# Side-chain recognition between a nanobody and a STAS domain

The target is a STAS domain-containing protein from an unclassified Neptuniibacter, possibly a single domain of the full protein.

Target sequence: MIQTHLNQDNQELTISIGERFDYSIHKAFRDAYRDIKTPRTNIAINLSSTKFIDSSALGMLLIAKEHVENINGKVTLVRPSETALRILKLANFDQLFKVV

Starting nanobody, 120 residues: QVQLQESGGGLVQPGGSLRLSCAASGSLDGLDILGWYRQDPGKGRELVALIVNSDVPSYAGSVKGRFTISRDNAKNTVYLEMSSLKPEDTAVYYCNAIDLSLDVDEGQFWGQGTQVTVSS

A model of the two together, with the target as the first chain:
Amino acid sequence: MIQTHLNQDNQELTISIGERFDYSIHKAFRDAYRDIKTPRTNIAINLSSTKFIDSSALGMLLIAKEHVENINGKVTLVRPSETALRILKLANFDQLFKVV
Amino acid sequence: QVQLQESGGGLVQPGGSLRLSCAASGSLDGLDILGWYRQDPGKGRELVALIVNSDVPSYAGSVKGRFTISRDNAKNTVYLEMSSLKPEDTAVYYCNAIDLSLDVDEGQFWGQGTQVTVSS
Repeated sequence: MIQTHLNQDNQELTISIGERFDYSIHKAFRDAYRDIKTPRTNIAINLSSTKFIDSSALGMLLIAKEHVENINGKVTLVRPSETALRILKLANFDQLFKVV
Repeated sequence: QVQLQESGGGLVQPGGSLRLSCAASGSLDGLDILGWYRQDPGKGRELVALIVNSDVPSYAGSVKGRFTISRDNAKNTVYLEMSSLKPEDTAVYYCNAIDLSLDVDEGQFWGQGTQVTVSS
């Protein structure tokens, strides 16, 4: 499950991921951001409910990062659970993304 | 347990090119993330490039557009193609592999490093 909210006042799209972040949500995740072309739009990916994250999800994060950086925005990973944070750190993704 | 061995480092003039290779002791298919890091003396290792097992690469900003990471599963080898080299690229380059199915203490593998020197 995935939910989105675009705050046009600060040009921030929040993508909230459900319990599982894996390939099963790849289309919904890509569709959430792929049409965003406004310069300096930032994306916040809310991982606070995520209990499972795998390497396919890591790839989806990288593709989103590339898209957002091409429009001079940033991707932030927000409130990862202990489990998600452990995977992100093992993958060295805290060197690629701001994690809050 | 995977062993990694880098090769291809050396001395090159500014603007030159190098190809680094990282031979793995086993199949790359079981490894979720493959990467290259580099380290200046007295500093920590910094990420240069990584590729996830879905073949999605990511690059540090300082090398984007000049370096390309790739993998050849038939040869169990990861490459870093380096072009338009600058003196700032001088460092020891390390190959890294990550198996997310293992415990934190067991899931990360490093090579011994290969020196790249960009100097006239």

Residues are numbered sequentially along each chain, not by an antibody scheme. All structures here are models, so every effect on binding is a prediction rather than a measurement.

The starting nanobody sits against a largely helical surface. In CDR2, Leu50 meets target Phe93 and Leu96, while Val52, Val56 and Ser58 gather around target Leu62. In CDR3, Ile98 and Leu100 cover target Leu90, and Val104 rests against target Arg86. CDR1 reaches target Ser55 through Asp32 and Ala91 through Ile33. From the framework, Tyr37 hydrogen-bonds to target Asn92, the Leu47 backbone bonds to Gln95, and Lys64 forms salt bridges with Glu66 and Glu69. This design is the first lead, and each variant is made from the lead of the moment.

1. Carrying S54R+S58V, the nanobody is predicted to bind more weakly than the current lead. In CDR2, Ser54 grazes target Gly59, whereas arginine finds no lasting partner. Val58 keeps target Leu62 and adds Leu96, but the binder loses the Leu47 hydrogen bond to Gln95 and the Lys64 salt bridge to Glu66. These polar losses may outweigh the added packing.

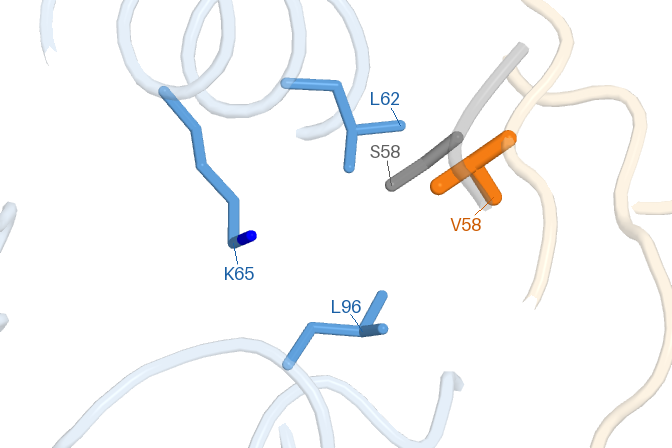
S58V near target Leu62, Lys65 and Leu96, with the old side chain gray, the new one orange and target residues blue. These views use one predicted model apiece and draw its polar contacts as dashes; the description keeps to bonds found in a majority of the models.

2. Next to the current lead, the I98R+L100V variant is expected to bind far worse. No reliable placement emerges for it. The original CDR3 pair covers target Leu90 and neighboring Ala91 and Ser55, so a charge on this mostly nonpolar patch and a shorter side chain are both plausible liabilities.

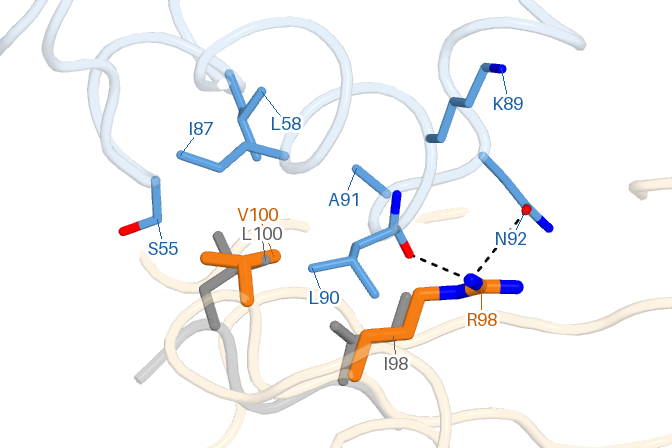
I98R+L100V with target Ser55, Leu90, Ala91 and nearby residues.

3. If I33V+V52L is introduced, predicted binding stays about the same. Leu52 reaches target Leu58 as well as Leu62, while the shorter Val33 only brushes Ala91, and binder Val56 leaves Gly59. Gains and losses may cancel, and neither mutation is kept.

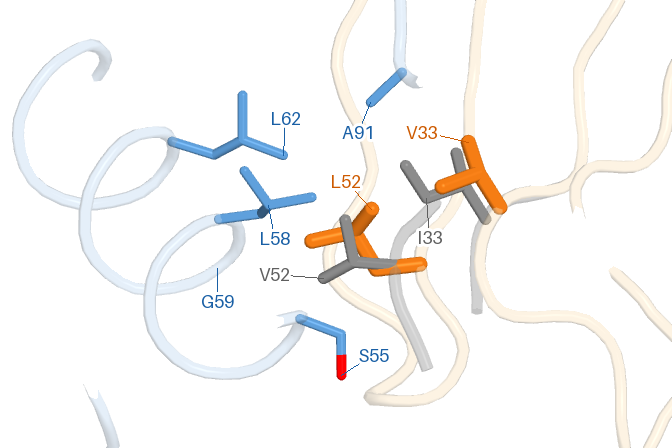
I33V+V52L with target Leu58, Leu62 and Ala91.

4. The modeled complex suggests that N53L+S54L loosens binding relative to the current lead. These CDR2 positions only skim target Ser55 and Gly59. Leu53 remains marginal and Leu54 makes no stable contact, so the added hydrophobic surface seems to go unused, although the contacts do not clearly explain the decline.

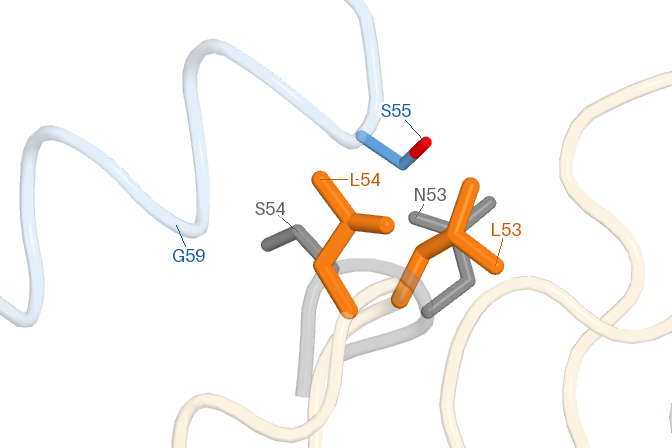
N53L+S54L beside target Ser55 and Gly59.

5. V52G+I98F seems, in the prediction, to hurt binding severely. The variant has no dependable bound orientation. Glycine removes the side chain that meets target Leu62, and phenylalanine may be too bulky beside Leu90 and Ala91, but the two effects cannot be separated.

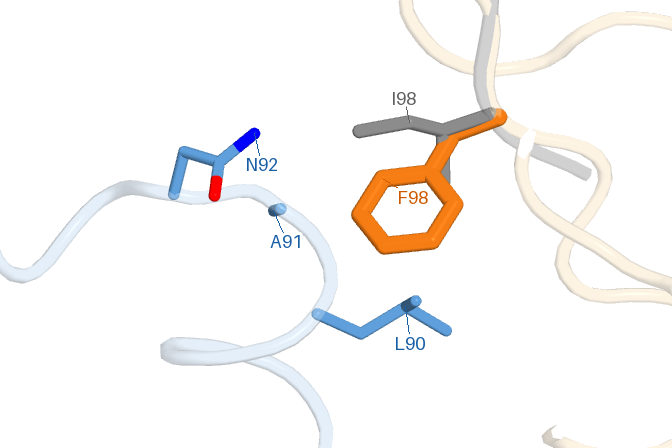
I98F, laid onto the earlier design's pose, near target Leu90, Ala91 and Asn92.

6. Carrying V52L+I98V, the nanobody is predicted to be a stronger binder than the current lead. Leu52 again spans target Leu58 and Leu62. Val98 gives up Ala91 but holds Leu90, while binder Gln108 gains a hydrogen bond to the Leu90 backbone and Ser58 reaches target Leu96. The smaller residue at 98 may let CDR3 settle more closely, though neither mutation is tested alone. This variant becomes the lead.

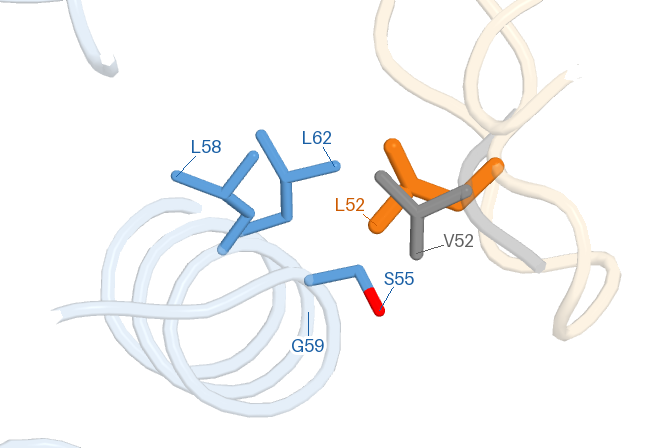
V52L among target Ser55, Leu58, Gly59 and Leu62.

7. Against the current lead, the L100M+G107S variant binds worse in the model. Methionine leaves target Leu90 and lies along Asp54, Ser55 and Leu58, while Ser107, like glycine, hardly meets Leu90. Binder Leu50 also trades Phe93 and Leu96 for Ala91, probably a poor exchange of large hydrophobic partners for a small one.

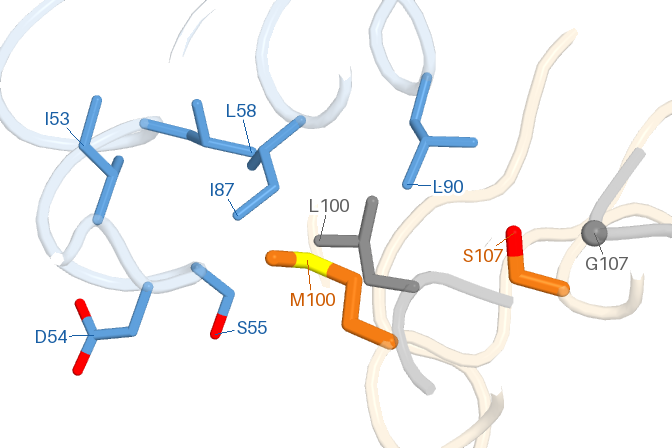
L100M+G107S with target Asp54, Ser55, Leu58 and Leu90.

8. If D32R+L52N is introduced, binding is expected to weaken greatly. The model cannot settle on a complex. Asp32 has only slight contact with target Ser55 in the lead, whereas Leu52 lies against Leu58 and Leu62. A polar amide is a poor match for those leucines, though the charge reversal at 32 may contribute.

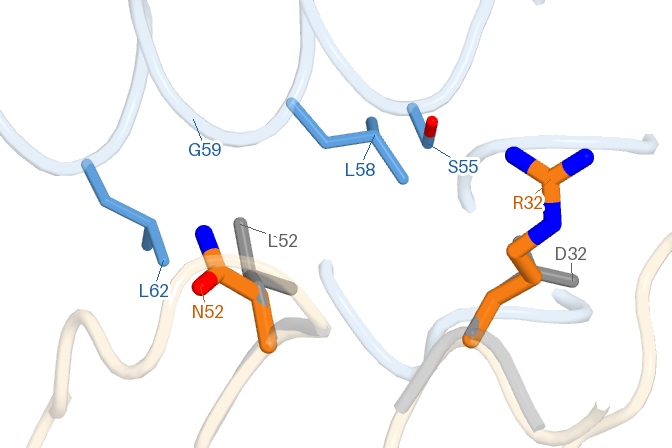
D32R+L52N, laid onto the earlier design's pose, near target Ser55, Leu58 and Leu62.

9. The modeled complex suggests that L50R+L102V loosens binding sharply. Arg50 abandons target Phe93 and Leu96 and hydrogen-bonds to the Ala91 backbone, while Val102 loses a faint contact with Leu90. The nanobody shifts, separating its Leu47 from Gln95 and its Leu52 from Leu62. The new polar contacts apparently cannot replace the hydrophobic seat.

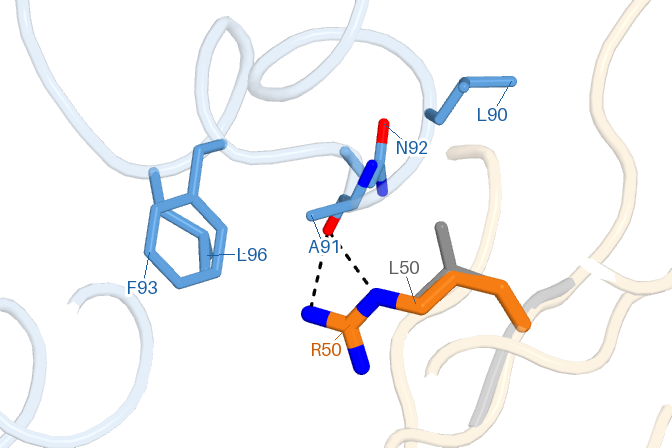
L50R, with the old binder laid onto the new pose, near target Ala91, Phe93 and Leu96.

10. N53S+L100Y appears to do great harm to predicted binding. No trustworthy pose is found. Asn53 has no regular partner in the lead, so suspicion falls on the tyrosine, whose ring may not fit where leucine meets target Ser55 and Leu90.

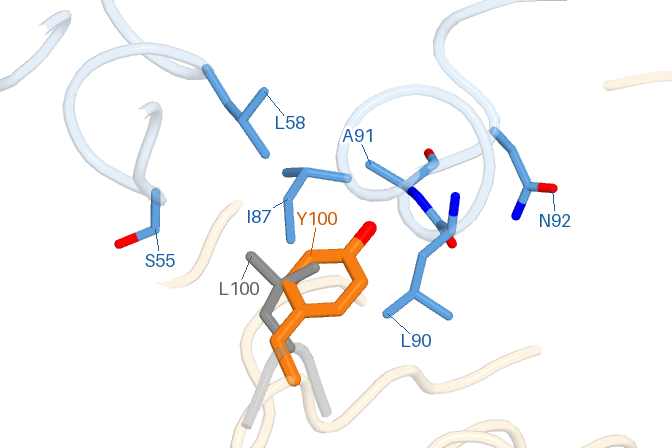
L100Y, laid onto the earlier design's pose, near target Ser55, Leu58, Ile87 and Leu90.

11. With D32F+V104I, the nanobody is computed to be a far weaker binder than the current lead. Phe32 loses the light contact with target Ser55. Ile104 keeps Arg86 and adds Leu90, but binder Gln108 no longer bonds to the Leu90 backbone. These small changes do not fully account for so large a drop.

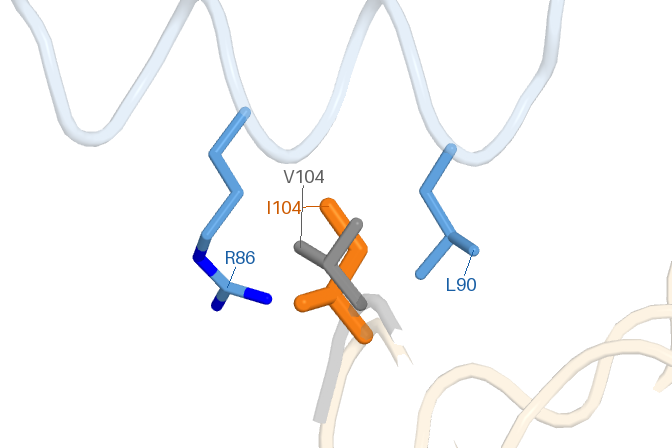
V104I beside target Arg86 and Leu90.

12. Next to the current lead, the D32E+L100R variant is predicted to bind much worse. Glu32 hydrogen-bonds to target Ser55, but Arg100 holds neither of leucine's partners, Ser55 and Leu90. The binder's Gln108 bond to Leu90 and its Leu50 contact with Phe93 also disappear. A long, charged side chain seems ill suited to position 100.

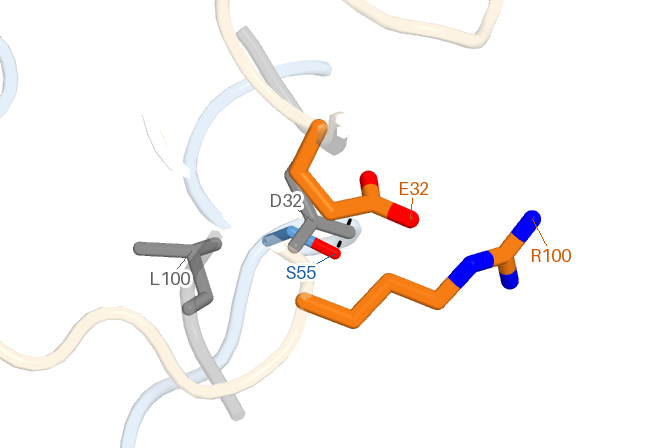
D32E+L100R near target Ser55, with the old binder laid onto the new pose.

13. If L50K+Y59P is introduced, modeled binding falls steeply. Lys50 retains target Phe93 but exchanges Leu96 for Ala91 and Asn92, and position 59 remains peripheral. The nanobody moves, losing its Tyr37 packing with Asn92 and its Leu47 bond to Gln95. The resemblance to variant 9 suggests that positive charge at 50 is unwelcome, although proline could also distort CDR2.

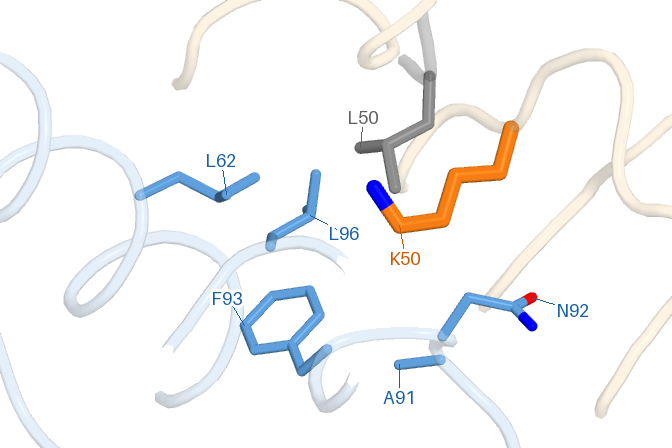
L50K among target Ala91, Asn92, Phe93 and Leu96.

14. The modeled complex suggests that N96T+G107S greatly loosens binding. In CDR3, Thr96 loses a glancing contact with target Asn92, and Ser107 stays at the edge of Leu90. As in variant 7, which shares G107S, binder Leu47 slips from Gln95 and Leu50 from Phe93. Glycine may allow a loop shape that supports these contacts.

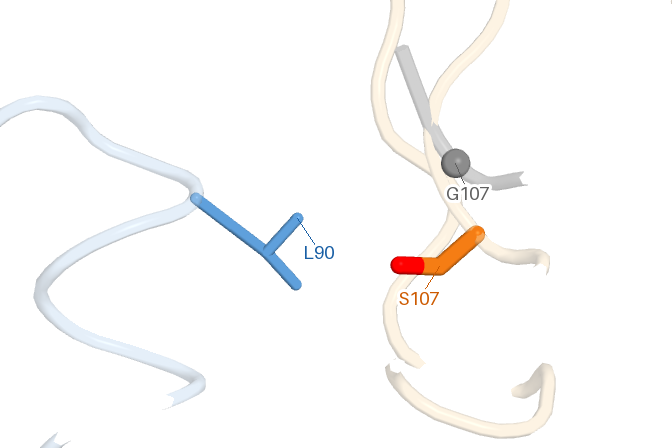
G107S beside target Leu90.

15. D103S+V104L seems to help predicted binding. Asp103 has no consistent partner, whereas serine lightly touches target Arg86 and Leu90. Leu104 moves from Arg86 to Lys89 and Leu90, where it can plausibly cover both the leucine and the nonpolar stem of the lysine. The pair shares the credit and forms the new lead.

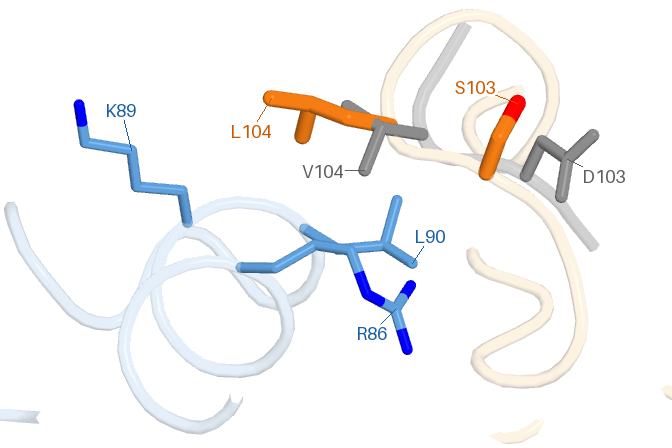
D103S+V104L with target Arg86, Lys89 and Leu90.

16. Carrying N96D+L104I, the nanobody is expected to be a much weaker binder than the current lead. Asp96 loses touch with target Asn92, and Ile104 exchanges Lys89 for Arg86 while keeping Leu90. Two hydrogen bonds vanish, from the binder's Leu102 backbone to Arg86 and from its Gln108 to the Leu90 backbone. The latter also breaks with Ile104 in variant 11, hinting that side-chain shape matters here, though Asp96 may share the blame.

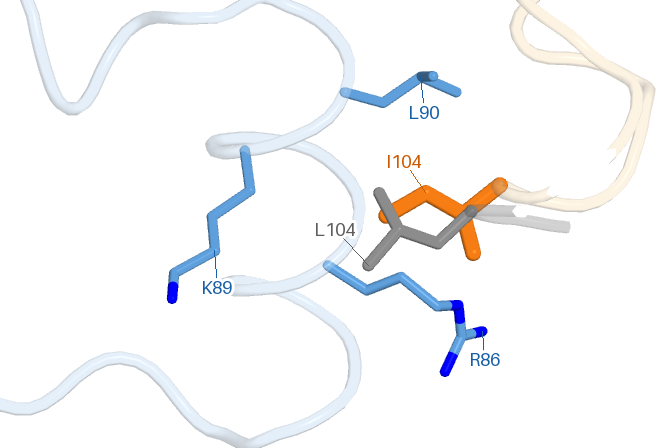
L104I with target Arg86, Lys89 and Leu90.

The best design overall is variant 15, which carries V52L+I98V+D103S+V104L. It is predicted to bind far better than the starting nanobody, and its interface is modeled with confidence.

Final sequence: QVQLQESGGGLVQPGGSLRLSCAASGSLDGLDILGWYRQDPGKGRELVALILNSDVPSYAGSVKGRFTISRDNAKNTVYLEMSSLKPEDTAVYYCNAVDLSLSLDEGQFWGQGTQVTVSS

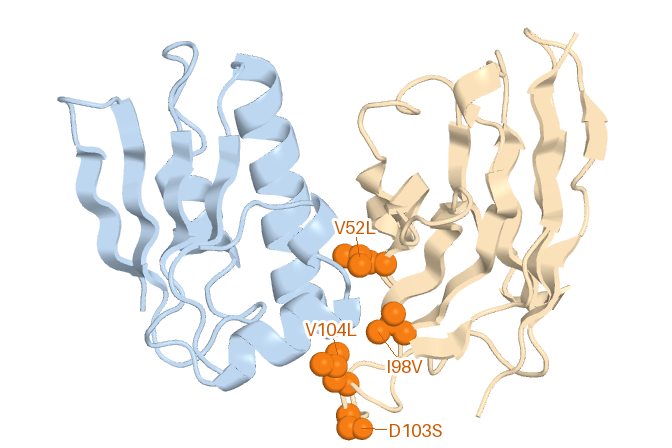
The final complex, with the target pale blue, the binder pale orange and side chains that differ from the start as orange spheres.

Against this target, the predictions favor well-fitted aliphatic side chains on two hydrophobic patches. One takes binder Leu50 against target Phe93 and Leu96, with Leu52 against Leu58 and Leu62. The other centers on target Leu90 and takes a compact Val98 and leucines at 100 and 104, alongside a small Ser103. Polar contacts frame these patches: binder Tyr37 to Asn92, the Leu47 backbone to Gln95, Lys64 to Glu66 and Glu69, the Leu102 backbone to Arg86, and Gln108 to the Leu90 backbone.

The predictions disfavor variants with positive charge at 50, 98 or 100, aromatic rings at 98 or 100, glycine or asparagine at 52, isoleucine at 104, or replacements for Asn96 or Gly107. Since every mutation is tested in a pair, these assignments remain inferences. The models favor added contact that leaves the existing hydrophobic seats and framework hydrogen bonds in place.